# An antibody Fv against a Wolbachia tetratricopeptide repeat protein

The starting design was an antibody Fv set against the C-terminal helices of a tetratricopeptide repeat protein from an unclassified Wolbachia. All structures and outcomes here were computed, and no effect on binding was tested by experiment.

The target, possibly one domain of a larger protein: MFSRSLTGSKKHYDSDHFEIVKPLANLGTVYGTLGDPQKAKELFERALPIFEKHYGSGHVQVAKLLANLGIAYGALGDHKKQEELLEQALPIFEKHYGPDHPEVAKLLAELDDI

The starting design: VH: QVQLQESGPGLVKPSETLSLTCTVSGGSISSRGYHWGWIRQPPGKGLEWIGSISASGFTSYNPSLKSRVTISVDTSKNQFSLKMNSMTAADTAVYYCARYRLFYDKRSSSQFYTYLDYWGQGTLVTVSS VL: QSALTQPPSVSGAPGQRVAISCTGSSAYVEAINAFHWYQQLPRTAPKLLIYGNSNRPSGVPDRFSGSQSGTSASLVITGLQPEDEADYFCQSWAYDINVYVFGTGTKVTVL

The predicted pose of the binder on its target:
């Protein structure tokens, strides 16, 4: 990631910073698929605050990142953190998709496995 | 074993509001993976889905009824409820509460379905002057 | 206007085989997710009979079987018995419009 130039143009860098960080979230998903949850966790944790600022904390894209991060924590043996993050994502998924949607059912199935 | 029991008036006047409650026993209404809802059956006719509510309080409604239906949950009483405004003779039916089970097979993302595994006994609601 | 159509009635003698179709309209292709079946004995609530096209819950006799082909499903009762006289409803979930849909219902008569 390229460092910001400081100053009163911070608002410009927030948008540009998001475009740099967005591929990191995608790469985190790839590392999770390859069986490297530690790297996935690190990438999702770097992306999360920037996603929250860009979308807002109640947005479905932030909730997807929370769910992915939770799955990475679970793969690392931290099931309490996994449950915490998936439970945080659940009401956002229900609001966005509707409670009977397959994405909500998928999230619920992940929670039941804990 | 989970059991569901409907309660409420059996007679409602035209234009008034129906209010029914379903009491859940043998299990928690807050259990994840289950939704709770209402179905009705006019005498001698088929089944019509009314709506459902998730453990988190989010609702889904039949689009044909949505403008006059409200489903809510009271976790402290282990109950959920139906309100239906502007009742007419066409709303005369047996009203059932039911539990909806959501299934998702993580091994195959195309294996998703939801079905009604437990039903209440039903309560007849007649709309008459 | 039901998304799932069933024959209004079927009949058979004891010991015979009956089949009940459940057909999704081509205009309602979203109703083909999976099919579930409910048995409603006279003056009783519906009871789950088959879920996920072909699975029997505990306590449902193996003379009841279900299958799916495309936008259609079938419930078959072999060895028909007098206690099987009931109404049978199929059900699916219409993914695209997020709605639970029931079939029109079939009355099974045991002769």
């Amino acid at each position: 990631m390229f460092s910001r130039s400081l100053t009163g143009s911070k608002k410009h860098y927030d948008s540009d910073h998001f475009e740099i960080v967005k591929p990191l979230a995608n790469l985190g998903t790839v590392y999770g698929t390859l069986g490297d949850p530690q790297k996935a966790k690190e990438l999702f944790e770097r992306a999360l605050p920037i996603f929250e600022k860009h979308y807002g904390s109640g947005h479905v894209q932030v909730a997807k990142l929370l769910a992915n991060l939770g799955i990475a924590y679970g793969a690392l043996g931290d099931h309490k953190k996994q449950e915490e993050l998936l439970e945080q994502a659940l009401p956002i998924f229900e609001k966005h998709y509707g409670p009977d949607h397959p994405e909500v059912a998928k999230l619920l199935a992940e929670l039941d496995d804990i | 074993q989970v059991q569901l029991q409907e309660s409420g008036p059996g007679l409602v006047k035209p234009s008034e509001t129906l209010s029914l409650t379903c009491t859940v026993s043998g299990g928690s209404i807050s259990s994840r993976g289950y939704h709770w809802g209402w179905i009705r059956q006019p005498p001698g006719k088929g089944l019509e889905w009314i709506g459902s509510i998730s453990a988190s309080g989010f609702t889904s409604y039949n689009p044909s009824l949505k403008s006059r239906v409200t489903i809510s949950v009271d976790t402290s009483k282990n109950q959920f409820s139906l309100k239906m405004n502007s009742m007419t003779a066409a709303d005369t039916a047996v009203y059932y509460c039911a539990r909806y089970r959501l299934f998702y097979d993580k091994r195959s993302s195309s294996q998703f379905y939801t079905y009604l595994d437990y039903w209440g006994q039903g309560t007849l609601v007649t709309v008459s002057s | 206007q039901s998304a799932l159509t069933q024959p209004p009635s079927v009949s058979g003698a004891p010991g015979q085989r009956v089949a009940i179709s459940c057909t999704g309209s081509s205009a309602y292709v979203e109703a083909i997710n999976a099919f579930h079946w409910y048995q409603q004995l006279p003056r009783t609530a519906p009871k789950l009979l088959i879920y996920g096209n072909s699975n029997r819950p505990s306590g449902v006799p193996d003379r009841f079987s279900g299958s799916q082909s495309g936008t259609s499903a079938s419930l078959v009762i072999t060895g028909l018995q007098p206690e099987d006289e009931a109404d049978y409803f199929c059900q699916s979930w219409a993914y695209d419009i997020n709605v639970y849909v029931f079939g029109t219902g079939t009355k099974v008569t045991v002769l």

H: and L: mark the binder's heavy and light chains, each numbered sequentially, and target residues carry no prefix.

The Fv straddled a short target loop containing P99, D100 and H101. D100 took hydrogen bonds from H:H35, H:S52, H:S60 and L:Y100. On one side, H:R32 formed salt bridges with E83 and E87, H:S56 hydrogen-bonded to E94, and H:F58 lay across P91, E94, K95 and P99. On the other, CDR-H3 followed the last helix, with H:F112 at its start, H:Y104 over A105 and K106, and H:K106 paired with E110 and D113.

A script chose the mutations. Each variant was built on, and compared with, the best design so far, which we call the working design.

## Around the P99 loop

The first variant combined H:S54R, H:S60D and L:Y95R, and it ranked lower. The complex could not be modeled reliably, so the new contacts were unknown. Originally H:S54 had grazed E94 and P99, H:S60 had bonded to D100, and L:Y95 had rested on P102. An aspartate beside D100 might have been repelled, but the three effects could not be separated.

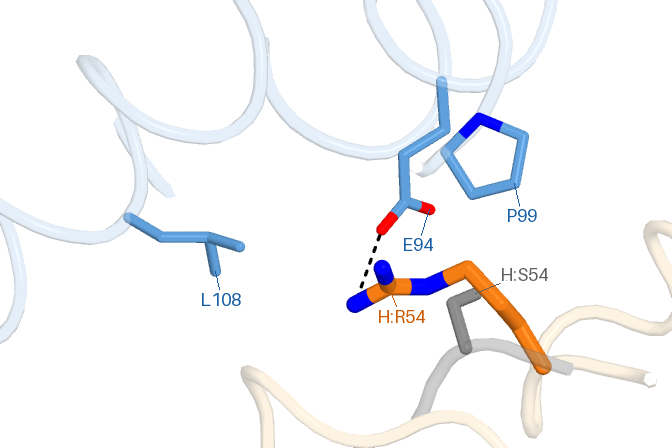
H:S54R near E94, P99 and L108, with the old side chain in gray, the new one in orange and target residues in blue. Dashes in these pictures mark polar contacts in a single prediction; a bond that most other predictions lack is treated as absent in the text.

H:F112L, in CDR-H3, was predicted to diminish binding. The phenylalanine had covered H101, P102 and A105, whereas the leucine variant found no dependable placement. Leucine is also hydrophobic, so this patch may have needed the broad, flat face of an aromatic ring.

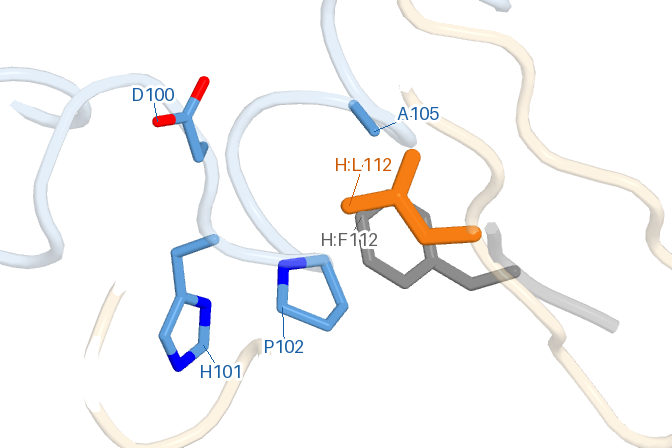
H:F112L beside D100, H101, P102 and A105.

With L:N98S, in CDR-L3, computed binding went up. The asparagine had only brushed D100, and the serine made no lasting contact. Meanwhile H:S60 traded its hydrogen bond to D100 for contact with P99. These shifts did not clearly explain the gain, but the variant became the working design.

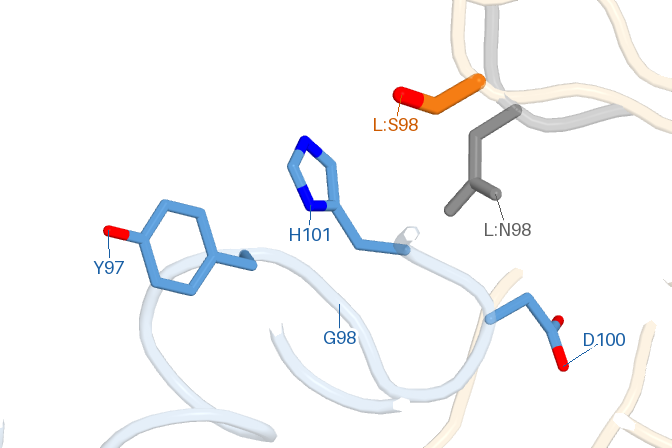
L:N98S near Y97, G98, D100 and H101.

H:T59V left the ranking about the same. This CDR-H2 swap replaced a hydroxyl with a methyl group, and both side chains just skimmed P99. The hydroxyl apparently mattered little, and threonine stayed.

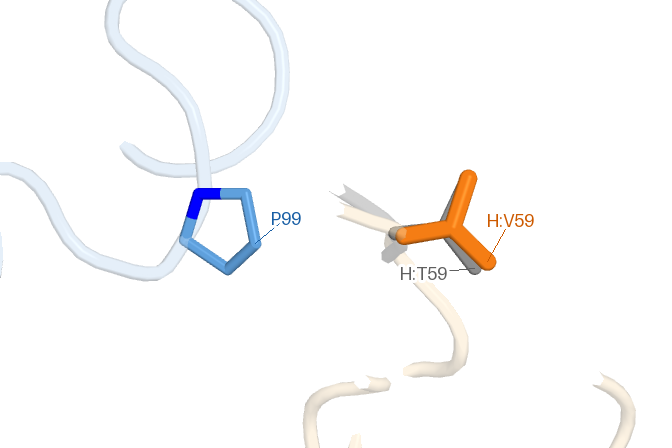
H:T59V next to P99.

H:S54Q, also in CDR-H2, ranked far lower. In the working design the serine hydrogen-bonded to E94, while with glutamine the binder's position became uncertain. Glutamine can donate hydrogen bonds too, which suggested that the site needed a short side chain as well as a polar one.

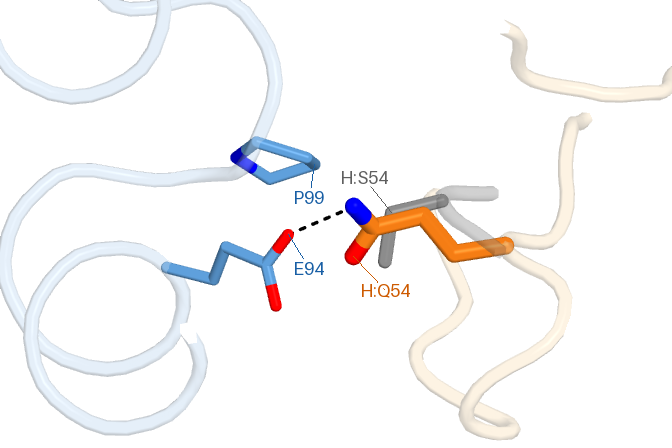
H:S54Q near E94 and P99.

Together, H:S60A and L:Y95S were predicted to boost binding. Alanine kept the serine's contact with P99, and a methyl group suits the nonpolar ring of a proline. L:S95 gave up the tyrosine's contact with P102, and H:K106 lost its salt bridge to D113. The contacts offered no clear reason for the improvement, and both mutations were carried forward.

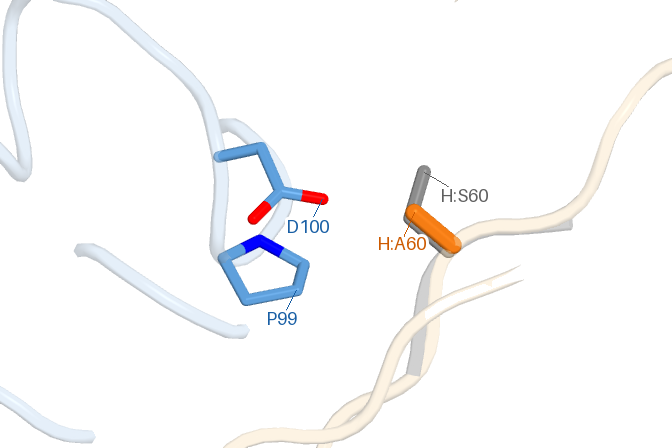
H:S60A beside P99 and D100.

## The helices on either side

Next came H:H35S, H:S56R and L:S98N, and computed binding rose. In CDR-H1, the histidine had touched P99 and bonded to both its backbone and D100; serine kept only the bond to D100. H:S56 by then had little contact with E94, but arginine formed a salt bridge with it and lay along L90, a natural use of a long chain with a positive tip. The restored L:N98 lightly touched H101.

Elsewhere, H:K106 gained salt bridges to E110 and D113, while H:F58 left P99 and H:L102 left A105. Better charge pairing was a plausible reason for the gain, though no mutation could be credited alone. All three entered the working design.

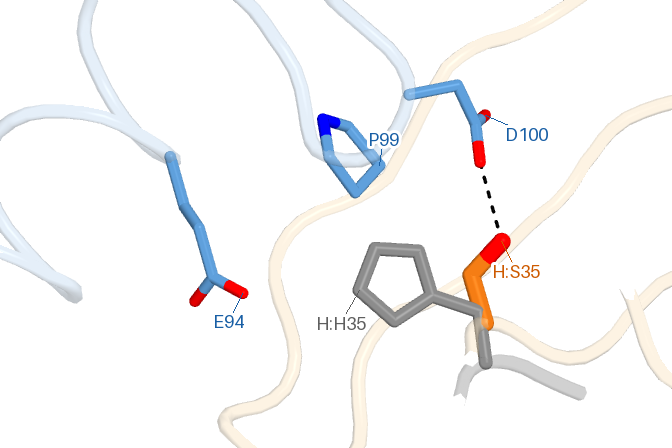
H:H35S with E94, P99 and D100.

The pair H:F58W and H:Y104F was expected to hurt binding. Tryptophan retained E94 and K95 but lost P91, which H:R56 picked up. H:F104 covered A105 and K106 just as the tyrosine had. Either the larger ring or the missing hydroxyl could have been responsible, and neither mutation was kept.

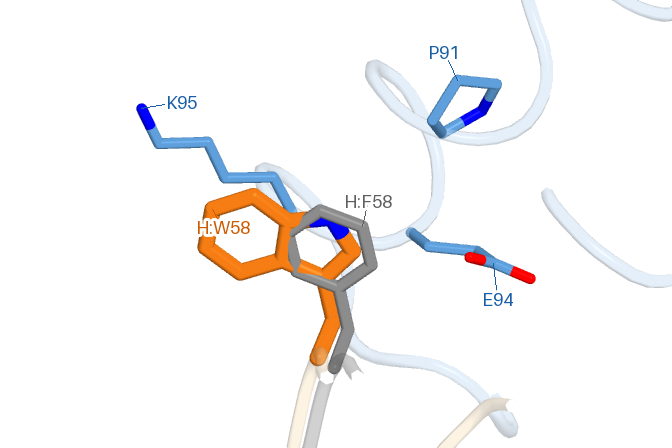
H:F58W against P91, E94 and K95.

H:L102K with H:Y104W made no real difference to computed binding. The leucine had touched D100 and L108; lysine kept these, reached P99 and A105, and bonded to the P99 backbone. Tryptophan added P102 to the tyrosine's footprint. The cost of partly burying a lysine may have offset the broader contact, and the working design stood.

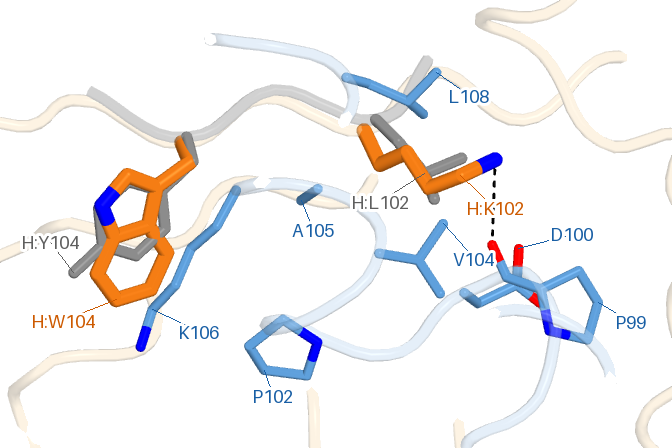
H:L102K and H:Y104W among P99, D100, P102, V104, A105, K106 and L108.

The variant with H:R32Y and H:F112Y ranked higher. In CDR-H1, tyrosine gave up the arginine's salt bridges to E83 and E87, but it hydrogen-bonded to E87, stayed against L108 and L111, and reached D112. A ring with a polar tip suits such a patch of leucines edged by acids.

H:Y112 kept its ring over P102 and A105 and, in place of the H101 contact, bonded to the D100 backbone. H:L102 slipped off L108, and L:W93 off D100. Either tyrosine might have supplied the gain, and both were carried forward.

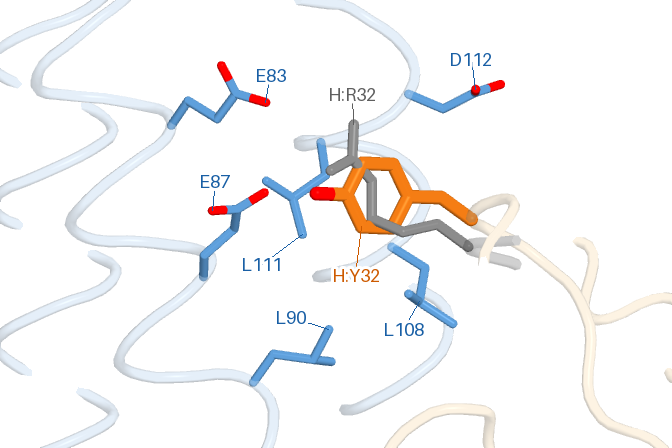
H:R32Y with E83, E87, L90, L108, L111 and D112.

## CDR-H2 and CDR-H3 across the site

Computed binding went down with H:F58W and H:Y112P. This time tryptophan held P91, E94 and K95 and added a hydrogen bond to the P91 backbone. Proline touched P102, A105 and K106 but lost the bond to the D100 backbone.

H:Y32 and H:L102 gained contacts, while H:Y104 lost A105 and H:K106 lost A109. Removing the aromatic ring and constraining CDR-H3 could have explained the drop, much as the leucine result suggested. However, tryptophan at H:58 had now appeared in two lower-ranked variants and remained suspect too.

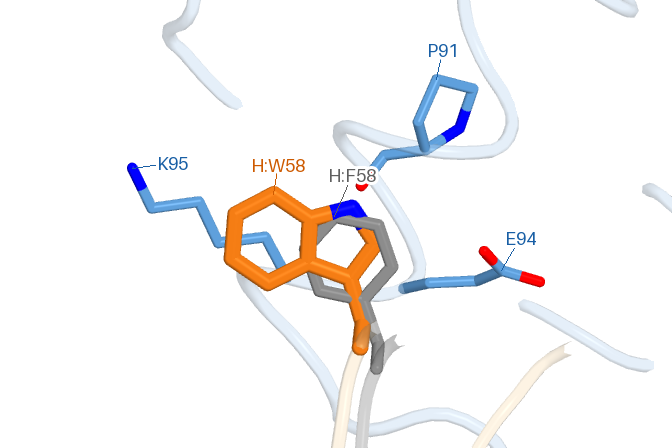
H:F58W beside P91, E94 and K95.

H:F58I on its own ranked about level with the working design. Isoleucine stayed against E94 and K95 and let go of P91, while H:Y112 picked up H101. A smaller hydrophobic group was apparently enough here, but phenylalanine was retained.

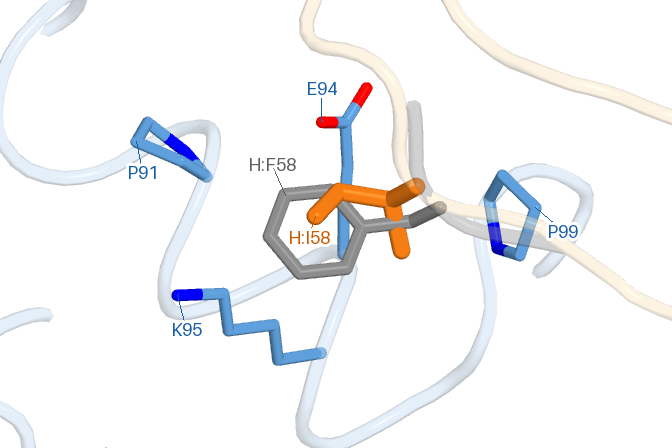
H:F58I near P91, E94, K95 and P99.

H:Y104V together with L:Y100F was predicted to diminish binding sharply. Valine still touched A105 and K106, though with a much smaller side chain, and H:K106 no longer lay against A109 and E110. In CDR-L3, phenylalanine stayed beside D100 but could not hydrogen-bond to it. Leaving a covered carboxylate without a donor can be costly, so either mutation, or both, could have driven the drop.

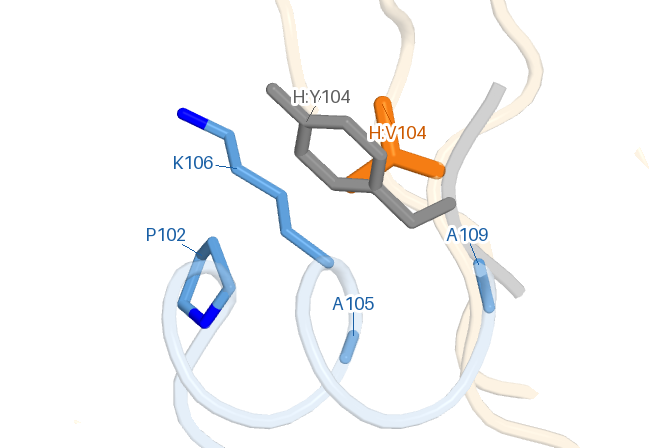
H:Y104V with P102, A105, K106 and A109.

Pairing H:F58I with H:T114N was expected neither to help nor to hurt. Isoleucine again lost P91, and H:Y112 again gained H101. In CDR-H3, the threonine had made no consistent contact, and asparagine only grazed D100. L:N98 gained a bond to the Y97 backbone, while H:K106 lay less closely against E110. These small exchanges left the working design in place.

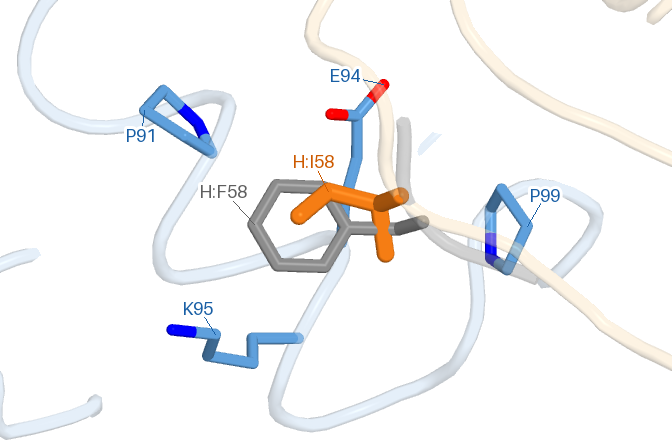
H:F58I alongside P91, E94, K95 and P99.

H:S54R with H:Y104W ranked far lower. Arginine abandoned the serine's bond to E94, instead bonding to the P99 backbone and forming a salt bridge with D100. H:S35 and H:S52 both lost their bonds to D100, and H:R56 no longer lay along E94. Tryptophan kept K106 but lost A105, while H:L102 gained A105 and H:F58 gained P99.

The arginine seemed to have displaced the existing partners of D100. That reading fitted the poor showing of every variant with a longer residue at H:54, although this pair did not isolate it.

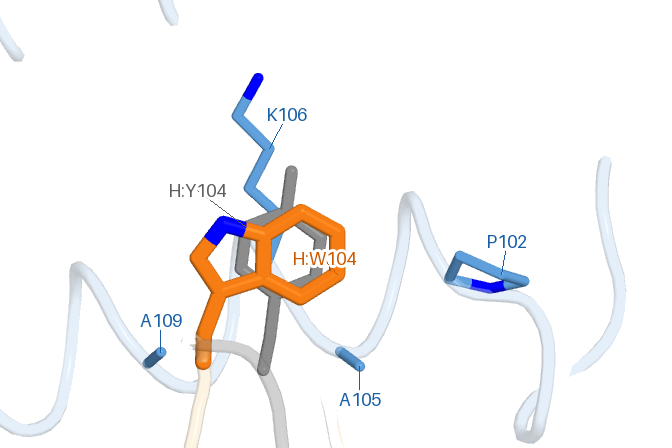
H:Y104W near P102, A105, K106 and A109.

## The whole interface

The best design was the working design that emerged from H:R32Y and H:F112Y. It also carried H:H35S, H:S56R, H:S60A and L:Y95S, with L:N98 back as it began. It ranked far higher than the start, and its interface was predicted with confidence.

Its sequence: VH: QVQLQESGPGLVKPSETLSLTCTVSGGSISSYGYSWGWIRQPPGKGLEWIGSISARGFTAYNPSLKSRVTISVDTSKNQFSLKMNSMTAADTAVYYCARYRLFYDKRSSSQYYTYLDYWGQGTLVTVSS VL: QSALTQPPSVSGAPGQRVAISCTGSSAYVEAINAFHWYQQLPRTAPKLLIYGNSNRPSGVPDRFSGSQSGTSASLVITGLQPEDEADYFCQSWASDINVYVFGTGTKVTVL

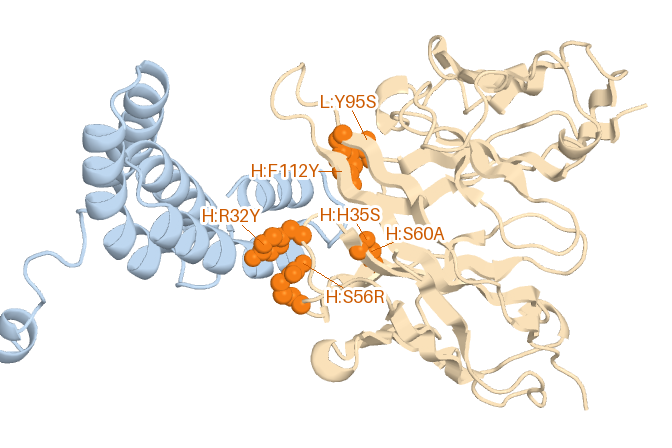
The whole final complex, with the target in pale blue, the binder in pale orange and the side chains that differ from the start as orange spheres.

The predictions favored surrounding D100 with neutral hydrogen-bond donors: H:S35, H:S52 and L:Y100 at its side chain, and H:Y112 at its backbone. At E94 they favored a short serine at H:54 and a long, positive arginine at H:56. H:K106 supplied positive charge for E110 and D113, though it was never varied.

Nonpolar surfaces were matched by a small alanine at H:60 against P99, phenylalanine or isoleucine at H:58, and aromatic rings at H:32 over L108 and L111, at H:104 over A105 and K106, and at H:112 over P102 and A105. Several of these preferences rested on mutations made together.

The clearest things to avoid were a long side chain at H:54 and the loss of the aromatic ring at H:112. Less directly, the predictions argued against tryptophan at H:58, and against shrinking H:Y104 while removing the hydroxyl of L:Y100. Even on this acidic surface, they favored positive charge that left the hydrogen bonds around D100 intact.